Researcher: The target is ketohydroxyglutarate aldolase from Actinomycetes, possibly just one domain of it: MSDRITVSVNDDHVTQIDDLAERLRTAGMRVDQVLSAAGMITGAVDQDRRASIAMVPGVAAVEDETSFQLPPPESDIQ

The starting binder is a nanobody: QVQLVESGGGLVRPGGSLRLSCAASGSLSRLIVVGWYRQAPGKQRELVARIYRAGYIYYADSVKGRFTISRDNAKNAVYLQMNSLKPEDTAVYYCNAFRLLGELYEYWGQGTQVTVSS

Backbone model:
């Protein structure tokens, strides 16, 4: 079972975000987007490998991407 | 669309304090990260602090221990408390935020001037 996740990048590693993305891939993350301006990397990981993602040097936090689902109807979007 | 409006800038003596506010027109919970940047005349814009929806907070080394970023989802606002201000903190401070909705959307405020001078 795979979880869709967003990884927040420790700013000590923001200038090396591509290197962090490679370390995440090695740890089992399937990287979709490297969002250097926001300091984030998105993708998916199998549930049994998720704890390993949080331990990769340069990772500040891991959260479920479902938290970024489409916002409520039209009152908040034009 | 998200509009960001900064307030709280001004003139203050060295050692003083200011509190900047960034009010968002849409729900703050839709933003994956909100932060403050600053730009002094003739310099590149630099990240000062950011707060992620997951709770992680970043501070630039030059402001650690002096500045505190916080978020109030009920008031739909992010704050930057700036203590022990120094002349080198003089800059225009911008609120910045990102929203991830398939693609990354970036929003900027118009900026608020902070001047630290005798």
């Amino acid at each position: 079972m795979s979880d869709r996740i967003t990884v927040s990048v420790n700013d000590d590693h923001v200038t090396q975000i591509d290197d962090l993305a490679e370390r995440l891939r090695t740890a089992g993350m399937r990287v979709d987007q490297v969002l250097s301006a926001a300091g984030m990397i998105t993708g998916a990981v199998d549930q049994d490998r998720r704890a390993s993602i949080a331990m990769v040097p340069g990772v500040a936090a891991v959260e479920d991407e479902t938290s970024f689902q489409l916002p409520p109807p039209e009152s908040d979007i034009q | 669309q998200v509009q960001l409006v900064e307030s709280g800038g001004g003139l203050v003596r060295p050692g003083g304090s200011l509190r900047l506010s960034c009010a968002a027109s849409g729900s703050l919970s839709r933003l994956i990260v909100v932060g403050w940047y600053r730009q002094a005349p003739g310099k590149q814009r630099e990240l000062v602090a950011r707060i992620y929806r997951a709770g992680y907070i970043y501070y630039a080394d030059s402001v650690k221990g002096r500045f505190t970023i916080s978020r109030d989802n009920a008031k739909n606002a992010v704050y930057l408390q700036m203590n022990s201000l120094k002349p080198e903190d003089t800059a225009v401070y911008y609120c910045n935020a990102f929203r991830l909705l398939g693609e990354l959307y970036e929003y900027w405020g118009q900026g608020t001037q902070v001047t630290v001078s005798s």

How does it sit?

Modeller: Every structure and outcome here is computed, with each change judged from a predicted interface rather than measured. Numbering runs sequentially along each chain, not by an antibody scheme.

In the nanobody's CDR1, Arg30 rests against target Pro71 and Asp76, and Ile32 against Met40 and Phe68. In CDR2, Arg50 and Tyr52 hydrogen-bond to the target backbone around Ala38, and Arg53 to that of Ser67, while Ala54, Tyr56 and Tyr58 meet target Glu63, Ala60 and Asp11 respectively. From CDR3, Phe98, Leu100 and Leu104 cover the target's nonpolar Leu35, Ala37 and Ala38.

Researcher: What do Val33Ala, Ala54Ser and Tyr56Arg do to the nanobody? Val33 grazes target Ala38, Ala54 meets Glu63, and Tyr56 lies against Ala60.

Modeller: This mutant is expected to be a weaker binder. It has no reliable placement, so its contacts cannot be read. Trading an aromatic ring for a flexible, charged chain may cost packing, but the substitutions cannot be separated.

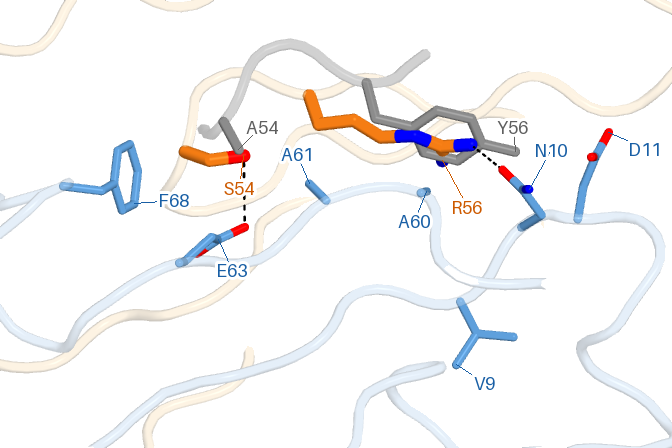
Tyr56Arg and Ala54Ser near target Asp11, Ala60 and Glu63, with old side chains gray, new ones orange and target residues blue. Throughout, dashed lines are the polar contacts of just the one model drawn; the text follows the consensus of the predictions, so the two can differ.

Researcher: And Arg50Thr with Tyr52Leu? Both original residues hydrogen-bond to the backbone of target Ala38, Arg50 also to that of Ala37, and Tyr52 leans on Met40.

Modeller: A predicted loss, with no dependable pose. Threonine is probably too short to reach that backbone, and leucine's side chain cannot hydrogen-bond.

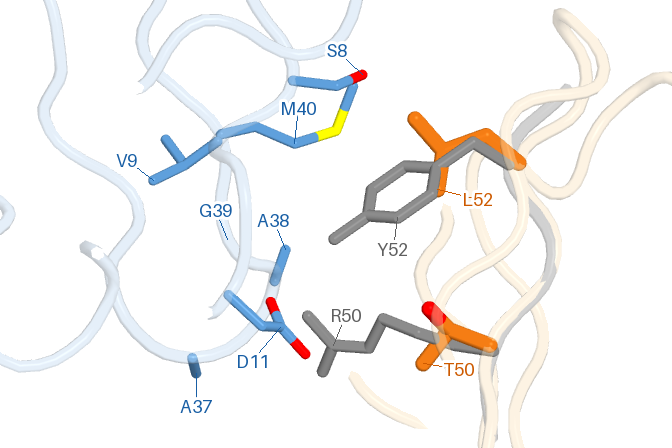
Tyr52Leu and Arg50Thr, overlaid on the earlier pose, near target Ala37, Ala38 and Met40.

Researcher: Take Val33Tyr, Tyr52Phe and Arg99Ser. Val33 and Tyr52 both reach target Ala38, while Arg99 has no consistent partner.

Modeller: The combination is predicted to be damaging, and the docking becomes uncertain. Phenylalanine lacks the hydroxyl for the backbone bond, and tyrosine may crowd position 33. The starting nanobody remains the working design.

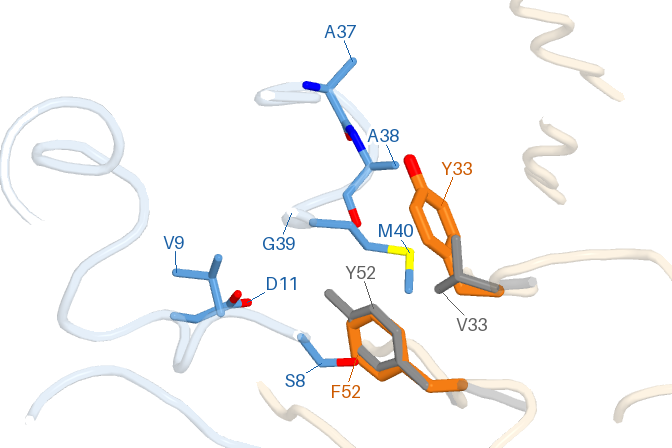
Tyr52Phe and Val33Tyr, overlaid on the earlier pose, near target Ala38 and Met40.

Researcher: What about Arg50Lys and Tyr52His, again replacing the residues bonded to the target backbone around Ala38?

Modeller: This mutant is expected to be a stronger binder and becomes the working design. The nanobody shifts: Lys50 forms a salt bridge with target Asp11, and His52 contacts and hydrogen-bonds to Ser8. The unchanged Tyr56 now packs against Asp11 and hydrogen-bonds to it too. Together, these more compact polar side chains seem to let CDR2 engage the target's Ser8 to Asp11 stretch.

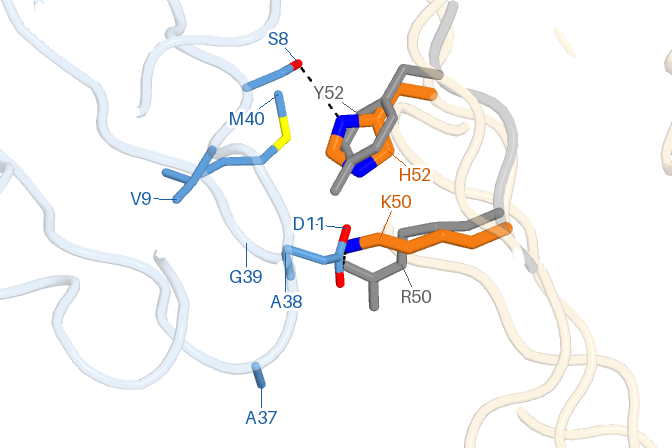
Tyr52His and Arg50Lys near target Ser8, Asp11 and Ala38.

Researcher: How do Arg53Asn, Tyr56Lys and Phe98Ile fare? Arg53 rests on target Phe68, and Phe98 on Ala37 and Ala38. Tyr56 lies across Asn10, Asp11 and Ala60, bonding to Asp11's side chain and backbone.

Modeller: They bring a large predicted loss and no trustworthy pose. Lysine might seem suited to an aspartate, but it cannot reproduce tyrosine's flat packing surface. The smaller residues at 53 and 98 may also contribute.

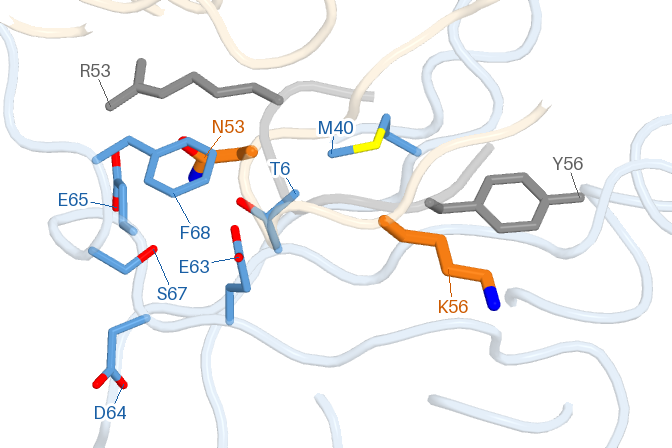
Arg53Asn and Tyr56Lys, with target Glu63, Ser67 and Phe68.

Researcher: Consider Ser29Leu and Ala54Ser. Ser29 has no lasting target contact, and Ala54 sits against target Glu63.

Modeller: These are predicted to be tolerated, with no real change, and are not kept. Leu29 just brushes target Leu70, while Ser54 stays against Glu63 and adds a hydrogen bond to Ser8. Elsewhere, nanobody Arg30 bonds to the backbone of target Pro71, and Tyr56 reaches Ser8. The contacts do not explain why nothing improves.

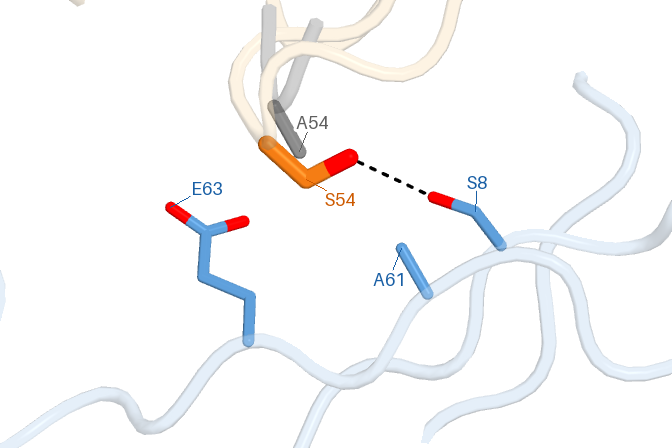
Ala54Ser near target Ser8, Ala61 and Glu63.

Researcher: What happens with Lys50Arg and Tyr56Arg? Both current residues engage target Asp11, by salt bridge and hydrogen bonding respectively.

Modeller: The mutant is expected to be a much weaker binder, and its position is unresolved. Positive charge near Asp11 is apparently not enough. Arginine at 50 was accommodated in the starting pose, so I suspect the missing tyrosine, though arginine may fit the shifted pose poorly.

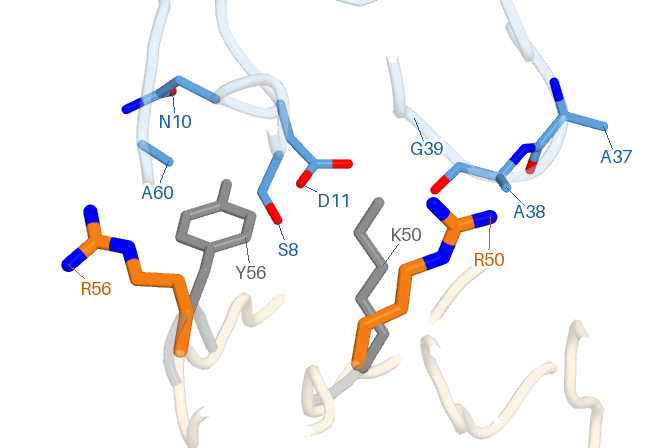
Tyr56Arg and Lys50Arg, overlaid on the earlier pose, near target Asn10, Asp11 and Ala60.

Researcher: And Ile32Val, Val33Tyr and Arg53Phe? Ile32 and Val33 both touch target Met40, and Ile32 and Arg53 both touch Phe68.

Modeller: That is predicted to be severely damaging, with no convincing complex. Shortening one side chain and enlarging its neighbour could spoil the fit around Met40. Phenylalanine at 53 also removes a positive charge near an acidic part of the target.

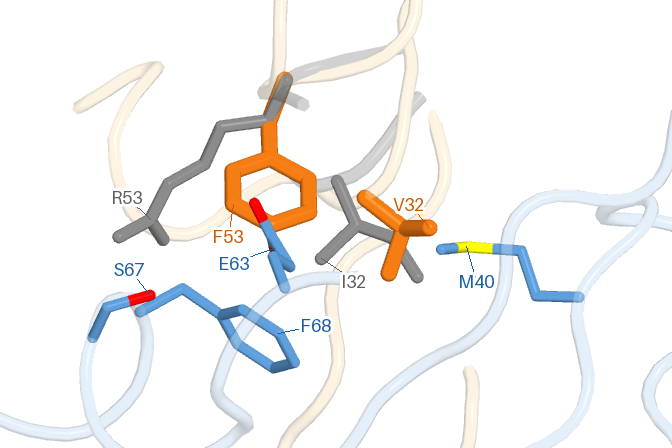
Arg53Phe and Ile32Val, overlaid on the earlier pose, near target Met40, Glu63 and Phe68.

Researcher: What of Arg53Lys and Tyr56Phe? Arg53 lies against target Phe68, and Tyr56 both packs against and hydrogen-bonds to Asp11.

Modeller: The predicted loss is large, and no pose is dependable. Charge and ring both survive, which suggests that finer chemistry matters: tyrosine's hydroxyl, arginine's flat guanidinium group, or both.

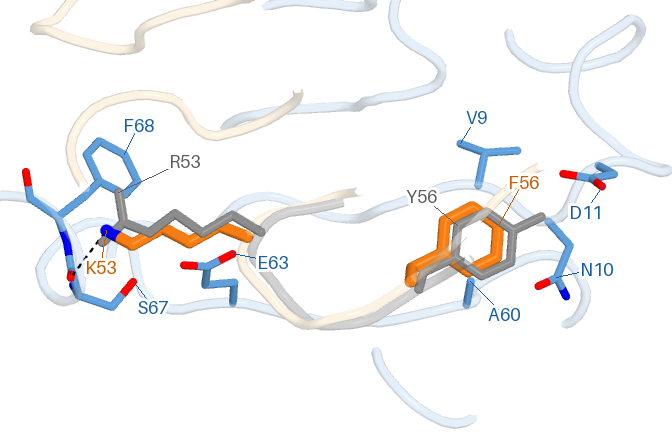
Tyr56Phe and Arg53Lys, with target Asp11, Ala60, Glu63 and Phe68.

Researcher: Next are Arg30Ser, Ala54Ser and Leu104Phe. Arg30 has no stable partner in the working design, Ala54 meets target Glu63, and Leu104 covers Leu35 and Ala38.

Modeller: This set is predicted to be advantageous, and all of it enters the working design. The pose moves again, with Phe104 spreading over target Gln33, Leu35, Met40 and Thr42. Ser54 hydrogen-bonds to Ser8 and makes a backbone-mediated bond with Glu63, while Ser30 stays free. Nanobody Lys50 gains a bond to the Ala38 backbone, Tyr56 reaches Ser8, and Phe98 picks up Leu35 as Leu100 loses it.

The broad ring plausibly suits this largely nonpolar strand surface. Ala54Ser brought no gain alongside Ser29Leu, which points toward Phe104 without isolating it.

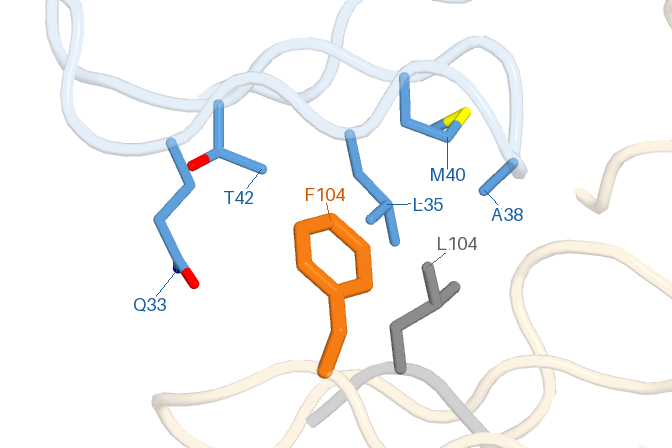
Leu104Phe near target Gln33, Leu35, Met40 and Thr42.

Researcher: How about Ile32Leu, Phe98Trp and Arg99Glu? Ile32 touches target Met40, Phe98 covers Leu35, Ala37 and Ala38, and Arg99 lacks a regular contact.

Modeller: They give a predicted gain, so this mutant is the new working design. Leu32 keeps Met40 and also reaches target Thr6. Trp98 has the same partners as before, perhaps covering them more fully with its larger ring. Glu99 makes no persistent contact, so any contribution from it is unexplained.

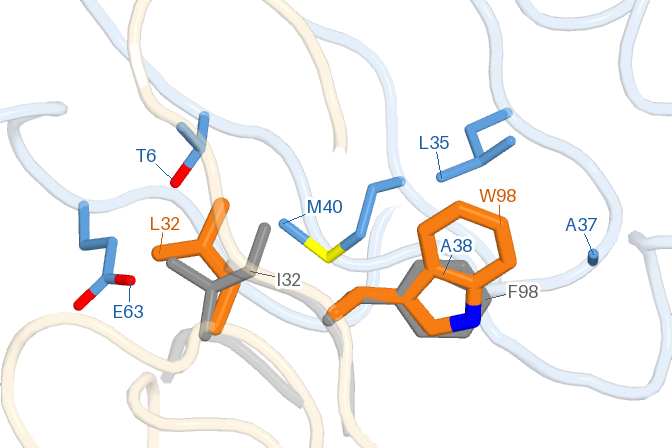
Phe98Trp and Ile32Leu near target Thr6, Leu35, Ala37, Ala38 and Met40.

Researcher: Now His52Phe, Trp98Phe and Glu103Gly? His52 sits against target Ser8 and Met40, bonding to Ser8 and the Ala38 backbone. Trp98 covers the Leu35 patch, and Glu103 skims Gln33.

Modeller: I expect a far weaker binder, and the prediction finds no secure placement. Phenylalanine at 98 served in earlier working designs, so losing histidine's hydrogen bonds is a likelier cause. Glycine might also loosen CDR3.

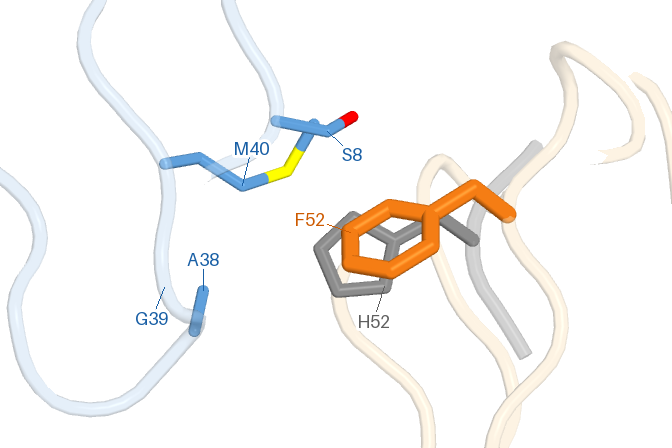
His52Phe near target Ser8, Ala38 and Met40.

Researcher: What follows from Val33His, Tyr56Ile and Phe104Leu? Val33 and Phe104 share target Met40, Phe104 also covers Gln33, Leu35 and Thr42, and Tyr56 holds Asp11.

Modeller: A heavy predicted loss, leaving the binding mode unclear. Isoleucine cannot supply tyrosine's side-chain hydrogen bonding, histidine puts a polar ring against Met40, and leucine probably covers less of the strand surface. Any of these could matter.

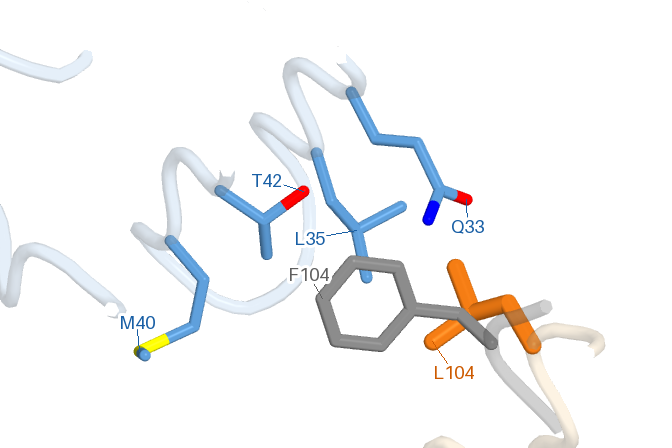
Phe104Leu, overlaid on the earlier pose, near target Gln33, Leu35, Met40 and Thr42.

Researcher: And Leu28Ile with Ser29Leu? Leu28 has no steady partner, and Ser29 only grazes target Ser67.

Modeller: The predicted effect is about neutral, so the working design stands. Ile28 remains unengaged, and Leu29 brushes target Gln69. This part of CDR1 seems too peripheral for added nonpolar bulk to help.

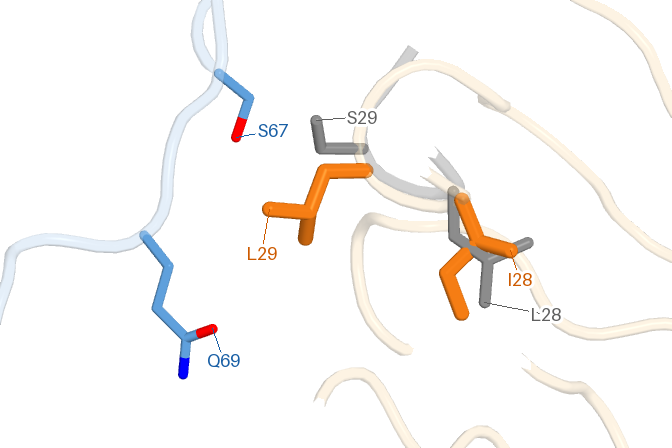
Ser29Leu and Leu28Ile near target Ser67 and Gln69.

Researcher: Take His52Leu, Arg53Thr and Tyr56Trp. His52 bonds to target Ser8 and Ala38, and Tyr56 to Asp11. Arg53 by now forms a salt bridge with Glu63 and bonds to the backbone of Asp64 and Glu65.

Modeller: These are predicted to be highly damaging, with no credible pose. Leucine offers no polar group, threonine lacks arginine's reach and charge, and tryptophan has different hydrogen-bonding geometry from tyrosine. Much of CDR2's polar network is probably disrupted at once.

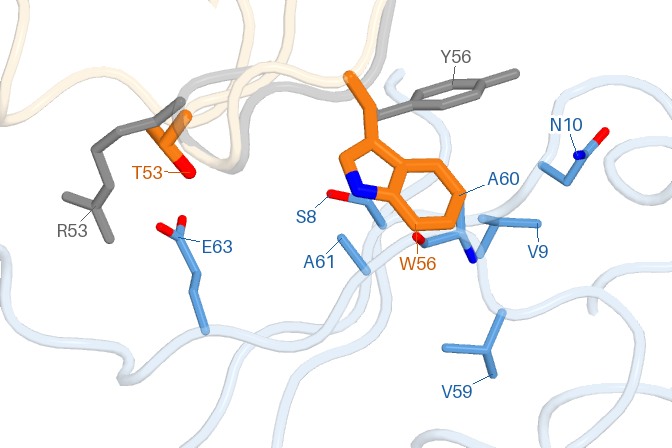
Tyr56Trp and Arg53Thr, overlaid on the earlier pose, near target Asn10, Ala60 and Glu63.

Researcher: What about His52Asn and Tyr58Lys? His52 links target Ser8, Ala38 and Met40, and Tyr58 rests against Asp11.

Modeller: This mutant is expected to be a much weaker binder and has no well-defined pose. Asparagine can hydrogen-bond but may lack the reach and packing of histidine's ring. Lysine's charge may likewise be a poor exchange for tyrosine's flat face.

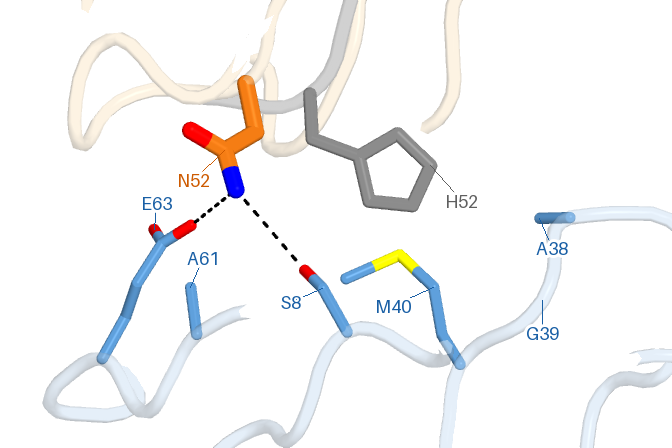
His52Asn near target Ser8, Ala38 and Met40.

Researcher: And Arg53Asn, Tyr56Arg and Tyr58His? Arg53 pairs with target Glu63, while both tyrosines lie against Asp11.

Modeller: The result is a large predicted loss, again without reliable docking. Asparagine cannot form the salt bridge, and replacing both tyrosines probably undoes the packing around Asp11.

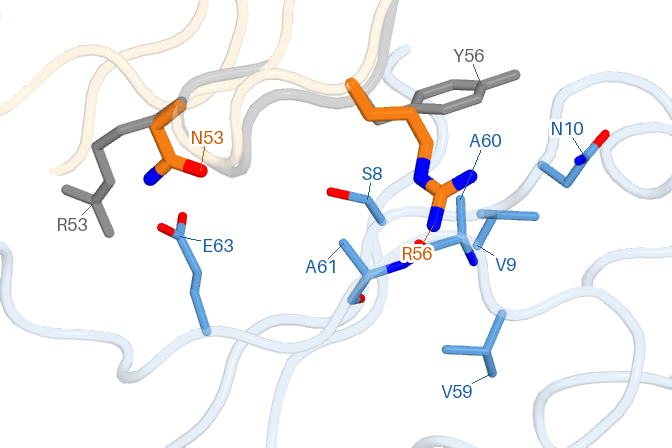
Tyr56Arg and Arg53Asn, overlaid on the earlier pose, near target Asn10, Ala60 and Glu63.

Researcher: Which design comes out best overall?

Modeller: The working design carrying Arg30Ser, Ile32Leu, Arg50Lys, Tyr52His, Ala54Ser, Phe98Trp, Arg99Glu and Leu104Phe. It is expected to be a far stronger binder than the start, and its interface is predicted with confidence.

Its sequence is: QVQLVESGGGLVRPGGSLRLSCAASGSLSSLLVVGWYRQAPGKQRELVAKIHRSGYIYYADSVKGRFTISRDNAKNAVYLQMNSLKPEDTAVYYCNAWELLGEFYEYWGQGTQVTVSS

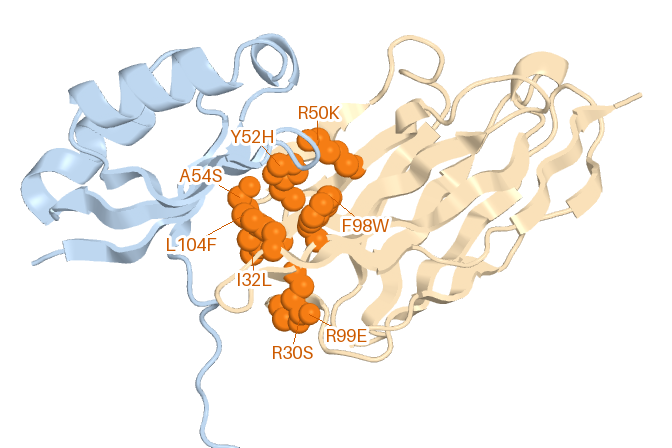
The whole final complex, with the target pale blue, the binder pale orange and side chains that differ from the start as orange spheres.

Researcher: So what does this target want from a binder?

Modeller: The predictions favor precise polar contacts from CDR2. That means Lys50 and Arg53 for salt bridges to target Asp11 and Glu63, a compact polar ring at 52 linking Ser8 with the Ala38 backbone, and tyrosines at 56 and 58 against Asp11. A small serine fits at 54, beside target Ser8.

They also favor nonpolar cover next to that network: aliphatic Leu32 and Val33 on target Met40, Trp98 over Leu35, Ala37 and Ala38, and Phe104 across Gln33, Leu35, Met40 and Thr42. Extra nonpolar bulk at nanobody position 29 offers little.

They disfavor purely nonpolar residues at 52, rings at 33, replacing Arg53, and exchanging Tyr56 for anything tried, even phenylalanine or a positive charge. Since every substitution came with others, these preferences are inferred from combinations.